Supplementary Note: Sequential single-residue variants of a minibinder modelled against a DUF3102 domain-containing protein

The target was a DUF3102 domain-containing protein from Pseudomonas; the sequence shown may be one domain of it.

Target sequence: MAIKISGAPRQFDENELKARQAKHHHMYRETSACTQLIRGGHPLDLFQRVVTAAKSGLEIAAKYPVSLEPMAYSLYMMKSVEEQESDLAAIDAEVRIAYIEELKQEHADYQERLYAQLVESEERKQQEKAETAKQKVLTELRKQSMSCYSQLQIPES

Starting minibinder, the first template: MEEEFMRLLREYSRPSKRYFELERRYRELFNNSPDSDDEAVAEELAAIRAEIEANQAEIERVARELQELVDEAIAA

Predicted complex (target, then binder):
């Protein structure tokens, strides 16, 4: 049996999973995902809400936009450590699920391609056997036809 | 305090709009190619990151002043 498939499907690699999770952690920390938006209808309202959040330990998020549009004053504050840890755990779970699904799909693809090759190989093998058997029968029939009649007699010219 | 708060927010507004746009583009590019080893994608991510960092010092100064104002209000 000749197998033509190049390569093999990947196995679960804990280091690859950790690398993927680390990339998503980096994105979480480098974007506004680790922050929350504080809004107020007017400047005093926003200020009071920011002070209230700061009393609970939150800090103004230094890298993120503010809005000064009428009726839409806002700024970003960092999420609590506890909330960030919860978010990161959820990210880890989602990345793991996606990685496993990717591996499952790859394994299924390889299995299907191998099955197709095995079927093709078996069909070719059966066709070769049938052709060989047919040629043996035809050879015997030719032999019978050559021996059936009296030898042709041809007068001299 | 409220007047100073608003003054600082106005000072922050223009550079923060640029930062937000760059951060959005960074996130979108990453989400479309999160585990790609594509060199072109990596170069674009690095270029966006560099522009974010160049804008950062102005934003951080104003954010620090805002935090100090808030801390002062808490102590009062």

Nothing here was measured: the structures are computed models, and every effect on binding is a model's prediction.

1. The first variant carried the mutation p.Glu2Ser, at the start of binder helix 1. Its predicted score was level with the template's, and Glu2 was kept. Glu2 had packed against target Leu44, whereas Ser2 made no lasting contact. Binder Leu69 gained packing on target Phe47. Glu2 was probably contributing little, since a charged side chain gains little from a leucine.

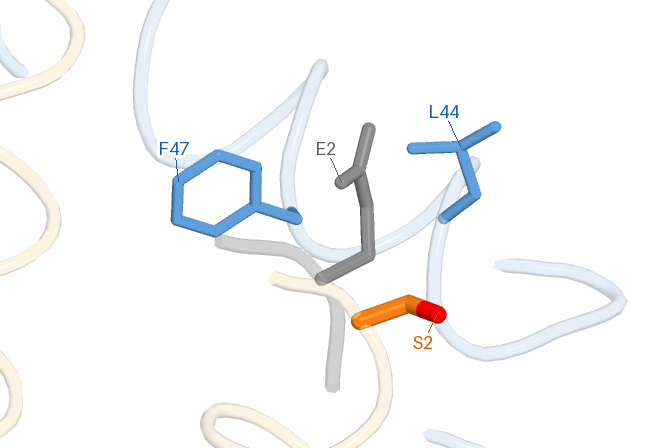
Close-up of p.Glu2Ser, with the old side chain in gray, the new one in orange and target residues Leu44 and Phe47 in blue. Dashes in these pictures mark polar contacts in a single prediction; the description keeps to bonds found in a majority of the models.

2. In the second variant, the same position received p.Glu2Leu. This one scored above the template in the prediction and became the new template. Where Glu2 had met only Leu44, Leu2 packed against target Pro43, Leu44 and Phe47. An aliphatic side chain plausibly suits this greasy patch better than a charged one. Binder Ser13 lost its contact with target Leu68.

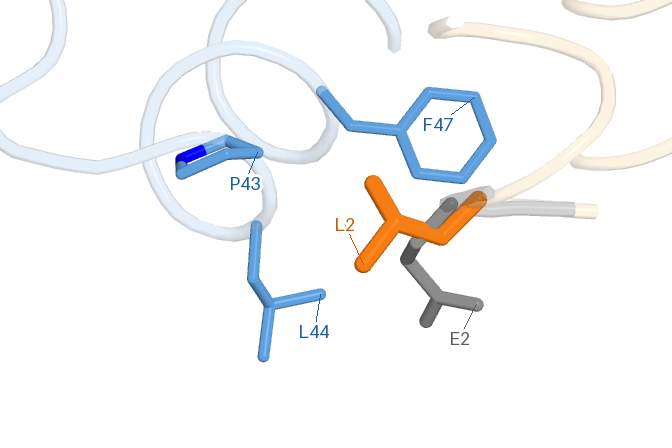
Close-up of p.Glu2Leu beside target residues Pro43, Leu44 and Phe47.

3. The third variant introduced p.Ile74Leu near the end of binder helix 2. The exchange was predicted to be neutral, and Ile74 stayed. Ile74 lay on target Ala54 and Lys55; Leu74 kept both and added Val51. The two side chains are similar in size and equally nonpolar, which may be why the extra contact brought no predicted gain.

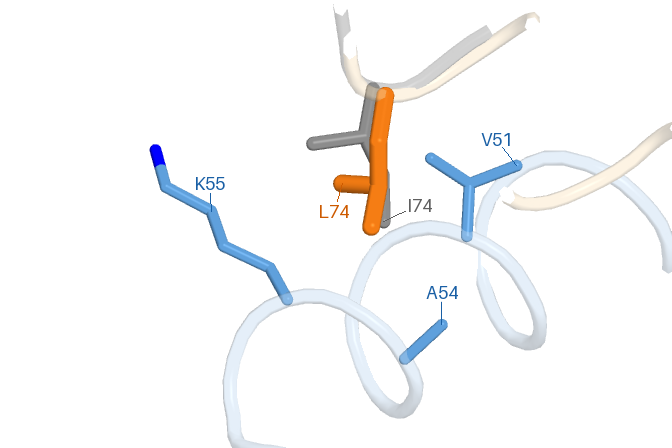
Close-up of p.Ile74Leu beside target residues Val51, Ala54 and Lys55.

4. Next came p.Leu66Trp, also in helix 2. The variant scored below the template, so Leu66 was retained. Leu66 had only grazed target Ile60. With Trp66 the model settled on no trustworthy placement, so the new contacts cannot be read. Tryptophan is much larger than leucine, and its bulk may have been hard to fit here.

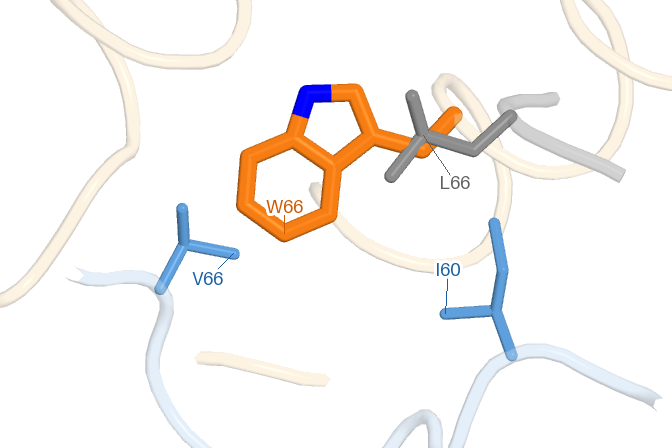
Close-up of p.Leu66Trp beside target residues Ile60 and Val66.

5. The fifth variant tested p.Leu9Ile, in the middle of helix 1. Its predicted score matched the template's, and Leu9 was kept. Leu9 packed on target Val66 and Leu68, while Ile9 held Leu68 and exchanged Val66 for Leu75. Binder Tyr12 lost a hydrogen bond to the backbone of target Ala62. One nonpolar contact replaced another, consistent with an even result.

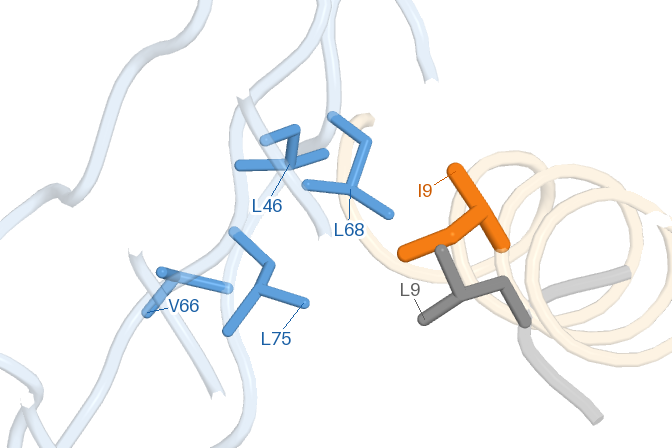
Close-up of p.Leu9Ile beside target residues Leu46, Val66, Leu68 and Leu75.

6. p.Arg49His was placed in helix 2. The modelled interface neither improved nor deteriorated, and Arg49 remained. Arg49 had formed a salt bridge with target Glu30 while sitting near the like-charged target Lys63. His49 still packed on Glu30 but lost the salt bridge. Relief from the repulsion may have offset that loss.

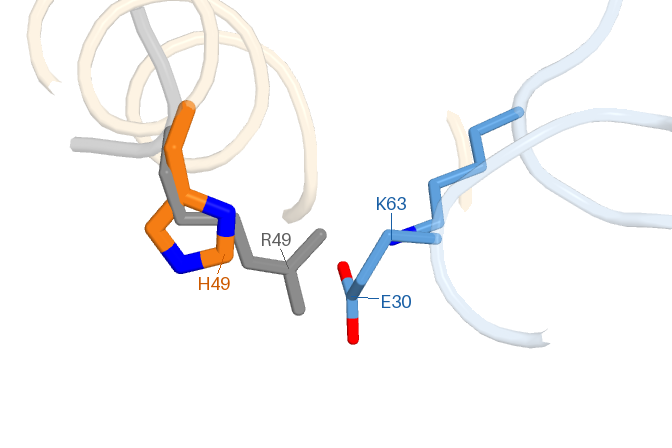
Close-up of p.Arg49His beside target residues Glu30 and Lys63.

7. The seventh variant carried p.Pro34Gly, in the loop between the helices. It was predicted to be tolerated without gain, and Pro34 stayed. Pro34 had brushed target Lys23 and His24; Gly34 brushed only Lys23. With so little contact on either side of the change, a level score is unsurprising. Binder Arg49 also gained a hydrogen bond to target His26.

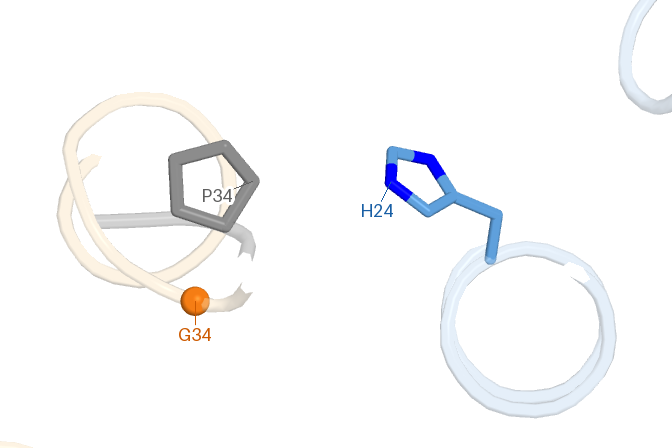
Close-up of p.Pro34Gly beside target residue His24.

8. p.Gln67Phe altered a helix 2 residue facing a target loop. The mutation was predicted to be damaging, and Gln67 was retained. Gln67 had packed on target Glu59, and its side chain had hydrogen-bonded to the backbone of Ile60. Phe67 only skimmed both residues and, having no polar group, could not replace the hydrogen bond. Binder Leu2 and Phe5 also lost contacts, with target Phe47 and Leu75 respectively.

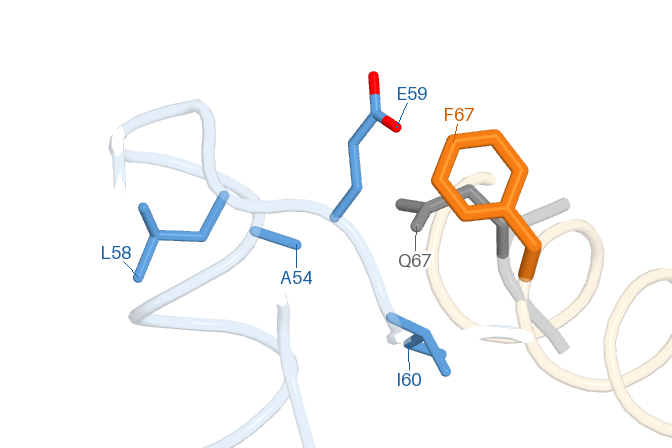
Close-up of p.Gln67Phe beside target residues Ala54, Leu58, Glu59 and Ile60.

9. The ninth variant introduced p.Ser13Lys on helix 1. It scored far above the template in the prediction, and Lys13 was carried forward. Ser13 had scarcely reached target Val66 and Leu68, whereas Lys13 packed firmly on Val66, probably through its longer aliphatic stretch. Around it, binder Phe5 gained target Val50, and Leu9 exchanged Val66 for Leu75.

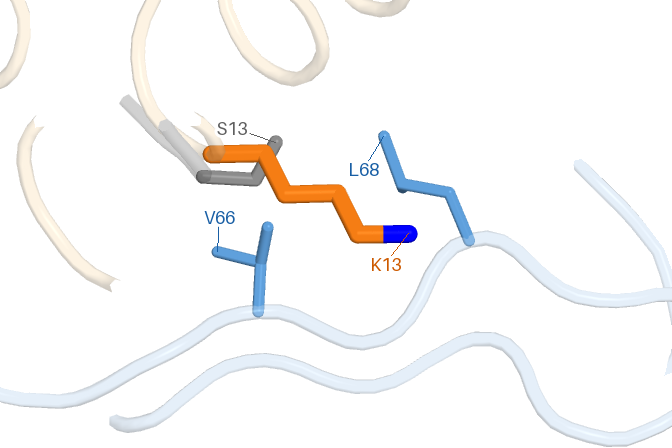
Close-up of p.Ser13Lys beside target residues Val66 and Leu68.

10. p.Phe5Leu changed an aromatic residue of helix 1. The predicted score fell far below the template's, and Phe5 was kept. Phe5 had packed on target Leu46, Phe47, Val50 and Leu75; Leu5 kept only Phe47. The binder also shifted in the model, and Leu2 lost Pro43, Leu44 and Phe47. The smaller side chain presumably could not fill the space used by the phenylalanine ring.

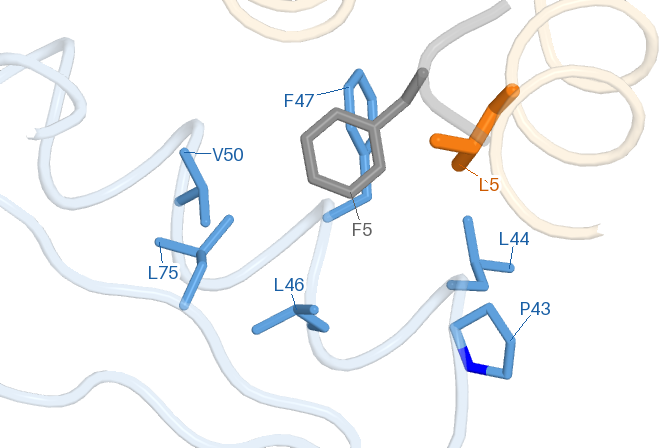
Close-up of p.Phe5Leu beside target residues Pro43, Leu44, Leu46, Phe47, Val50 and Leu75.

11. The eleventh variant carried p.Leu2Ile. The prediction placed it level with the template, which kept Leu2. Both side chains packed on target Pro43, Leu44 and Phe47, as might be expected of two aliphatic residues of equal size. Elsewhere, binder Ala73 gained Phe47 while Phe5 lost Val50.

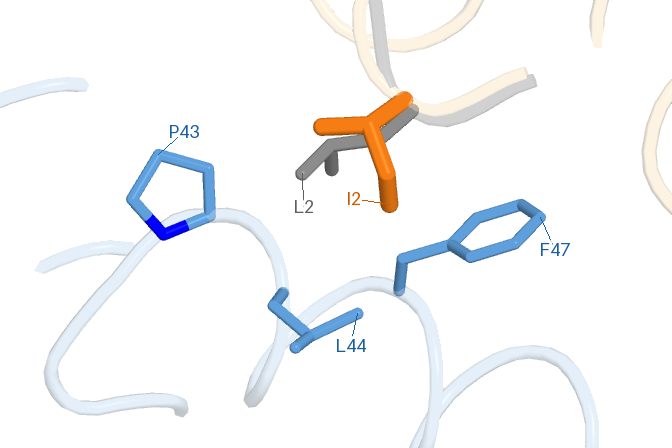
Close-up of p.Leu2Ile beside target residues Pro43, Leu44 and Phe47.

12. At the same position, p.Leu2Pro was examined. The modelled interface deteriorated greatly, and Leu2 was retained. Pro2 held target Leu44 but lost Pro43 and Phe47, perhaps because its short ring reaches less far than leucine. Further contacts disappeared between binder and target: Phe5 with Val50, Leu9 with Leu75, and Leu66 with Ile60.

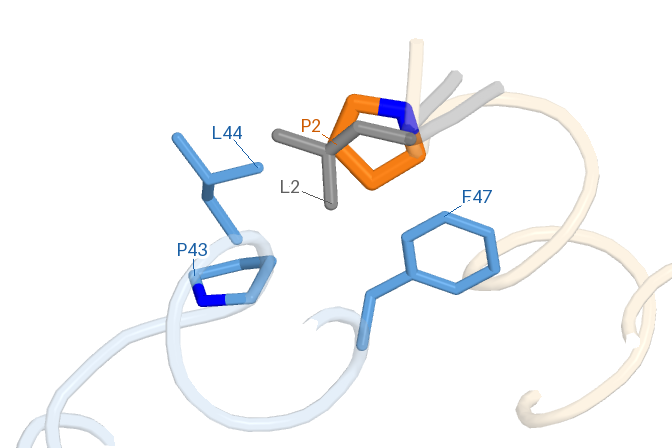
Close-up of p.Leu2Pro beside target residues Pro43, Leu44 and Phe47.

13. p.Gln67Tyr returned to the position facing Glu59 and Ile60. It was predicted to be severely damaging, and Gln67 stayed. Tyr67 preserved the hydrogen bond to the backbone of target Ile60 and the packing on that residue, but lost Glu59. The hydrogen bond alone was therefore not enough in the model; the bulkier aromatic ring may have fitted poorly beside Glu59.

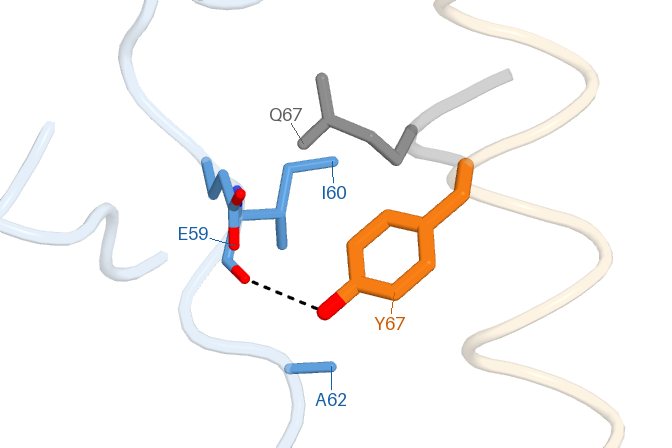
Close-up of p.Gln67Tyr beside target residues Glu59, Ile60 and Ala62.

14. The fourteenth variant introduced p.Glu44Arg in helix 2. Its predicted score was far below the template's, and Glu44 was kept. Neither Glu44 nor Arg44 made a lasting contact with the target. Binder Phe5 lost target Val50, but p.Leu2Ile had lost the same contact without penalty. The contacts leave this large drop unexplained.

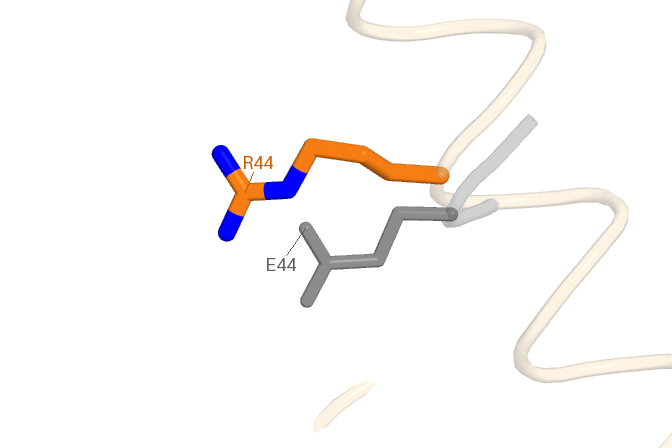
Close-up of p.Glu44Arg, with the old binder laid onto the new pose and no target residue near enough to be drawn.

15. p.Gln67Lys placed a positive charge near target Glu59. Even so, the variant scored below the template, and Gln67 was retained. Lys67 formed no lasting contact, giving up the packing on Glu59 and Ile60 and the hydrogen bond to the backbone of Ile60. Opposite charge evidently did not secure a contact in the model. Binder Phe5 and Val70 both lost target Val50 as well.

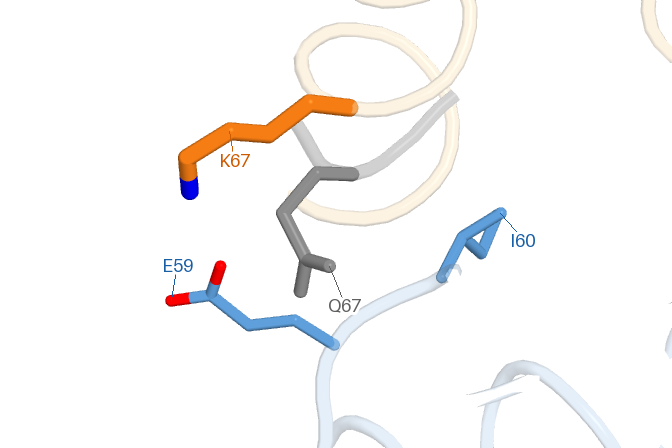
Close-up of p.Gln67Lys beside target residues Glu59 and Ile60.

16. In the sixteenth variant, p.Arg27Asp reversed a charge on helix 1. The mutation was predicted to be advantageous, and Asp27 entered the template. Arg27 had no lasting target contact in that template, and Asp27 made none either. No contact was gained or lost elsewhere, so the interface offers no explanation for the better score.

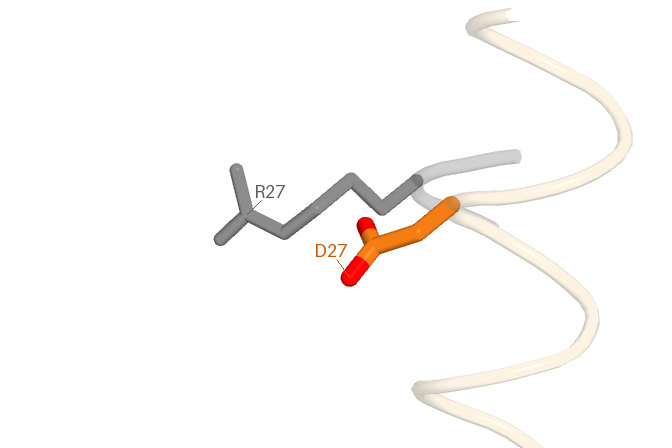
Close-up of p.Arg27Asp, with no target residue near enough to be drawn.

17. p.Phe5Ser removed the aromatic ring from helix 1. The variant scored far below the template, and Phe5 was kept. Phe5 had again packed on target Leu46, Phe47, Val50 and Leu75. With Ser5 the model gave no dependable pose, so the replacement's contacts cannot be interpreted. A small, polar side chain would be expected to serve this nonpolar pocket badly.

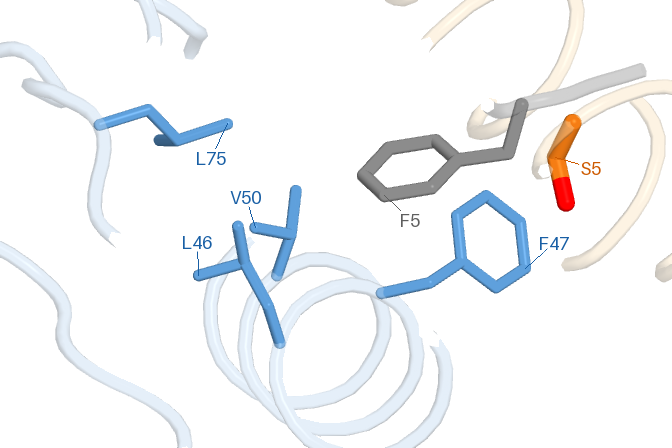
Close-up of p.Phe5Ser beside target residues Leu46, Phe47, Val50 and Leu75.

The best design overall was the template holding Leu2, Lys13 and Asp27, predicted to score far above the starting minibinder.

Final minibinder: MLEEFMRLLREYKRPSKRYFELERRYDELFNNSPDSDDEAVAEELAAIRAEIEANQAEIERVARELQELVDEAIAA

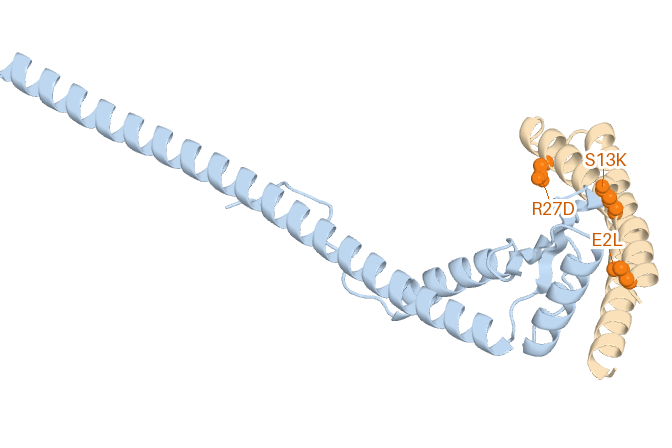
The whole final complex, with the target in pale blue, the binder in pale orange and the side chains that differ from the start as orange spheres.

The predictions favored a binder that covers the target's nonpolar surface around Pro43 to Val51 and Leu75. Position 5 called for phenylalanine, since both leucine and serine were heavily penalized. Position 2 suited leucine or isoleucine; proline should be avoided there. Leucine and isoleucine were also interchangeable at positions 9 and 74.

Nearer the target's loop, position 67 favored glutamine, which touched Glu59 and Ile60 together. Phenylalanine, tyrosine and lysine each weakened or lost the Glu59 contact and scored lower. Tryptophan at position 66 is best avoided. Position 13 favored lysine over serine: in the final model it packed on Val66 and Leu68 and formed a salt bridge with Glu69.

Sites with little or no contact still mattered. Aspartate was preferred to arginine at position 27, and glutamate to arginine at position 44, for reasons the contacts do not reveal. Positions 34 and 49 tolerated the single change tried at each. All of these preferences remain predictions until binding is measured.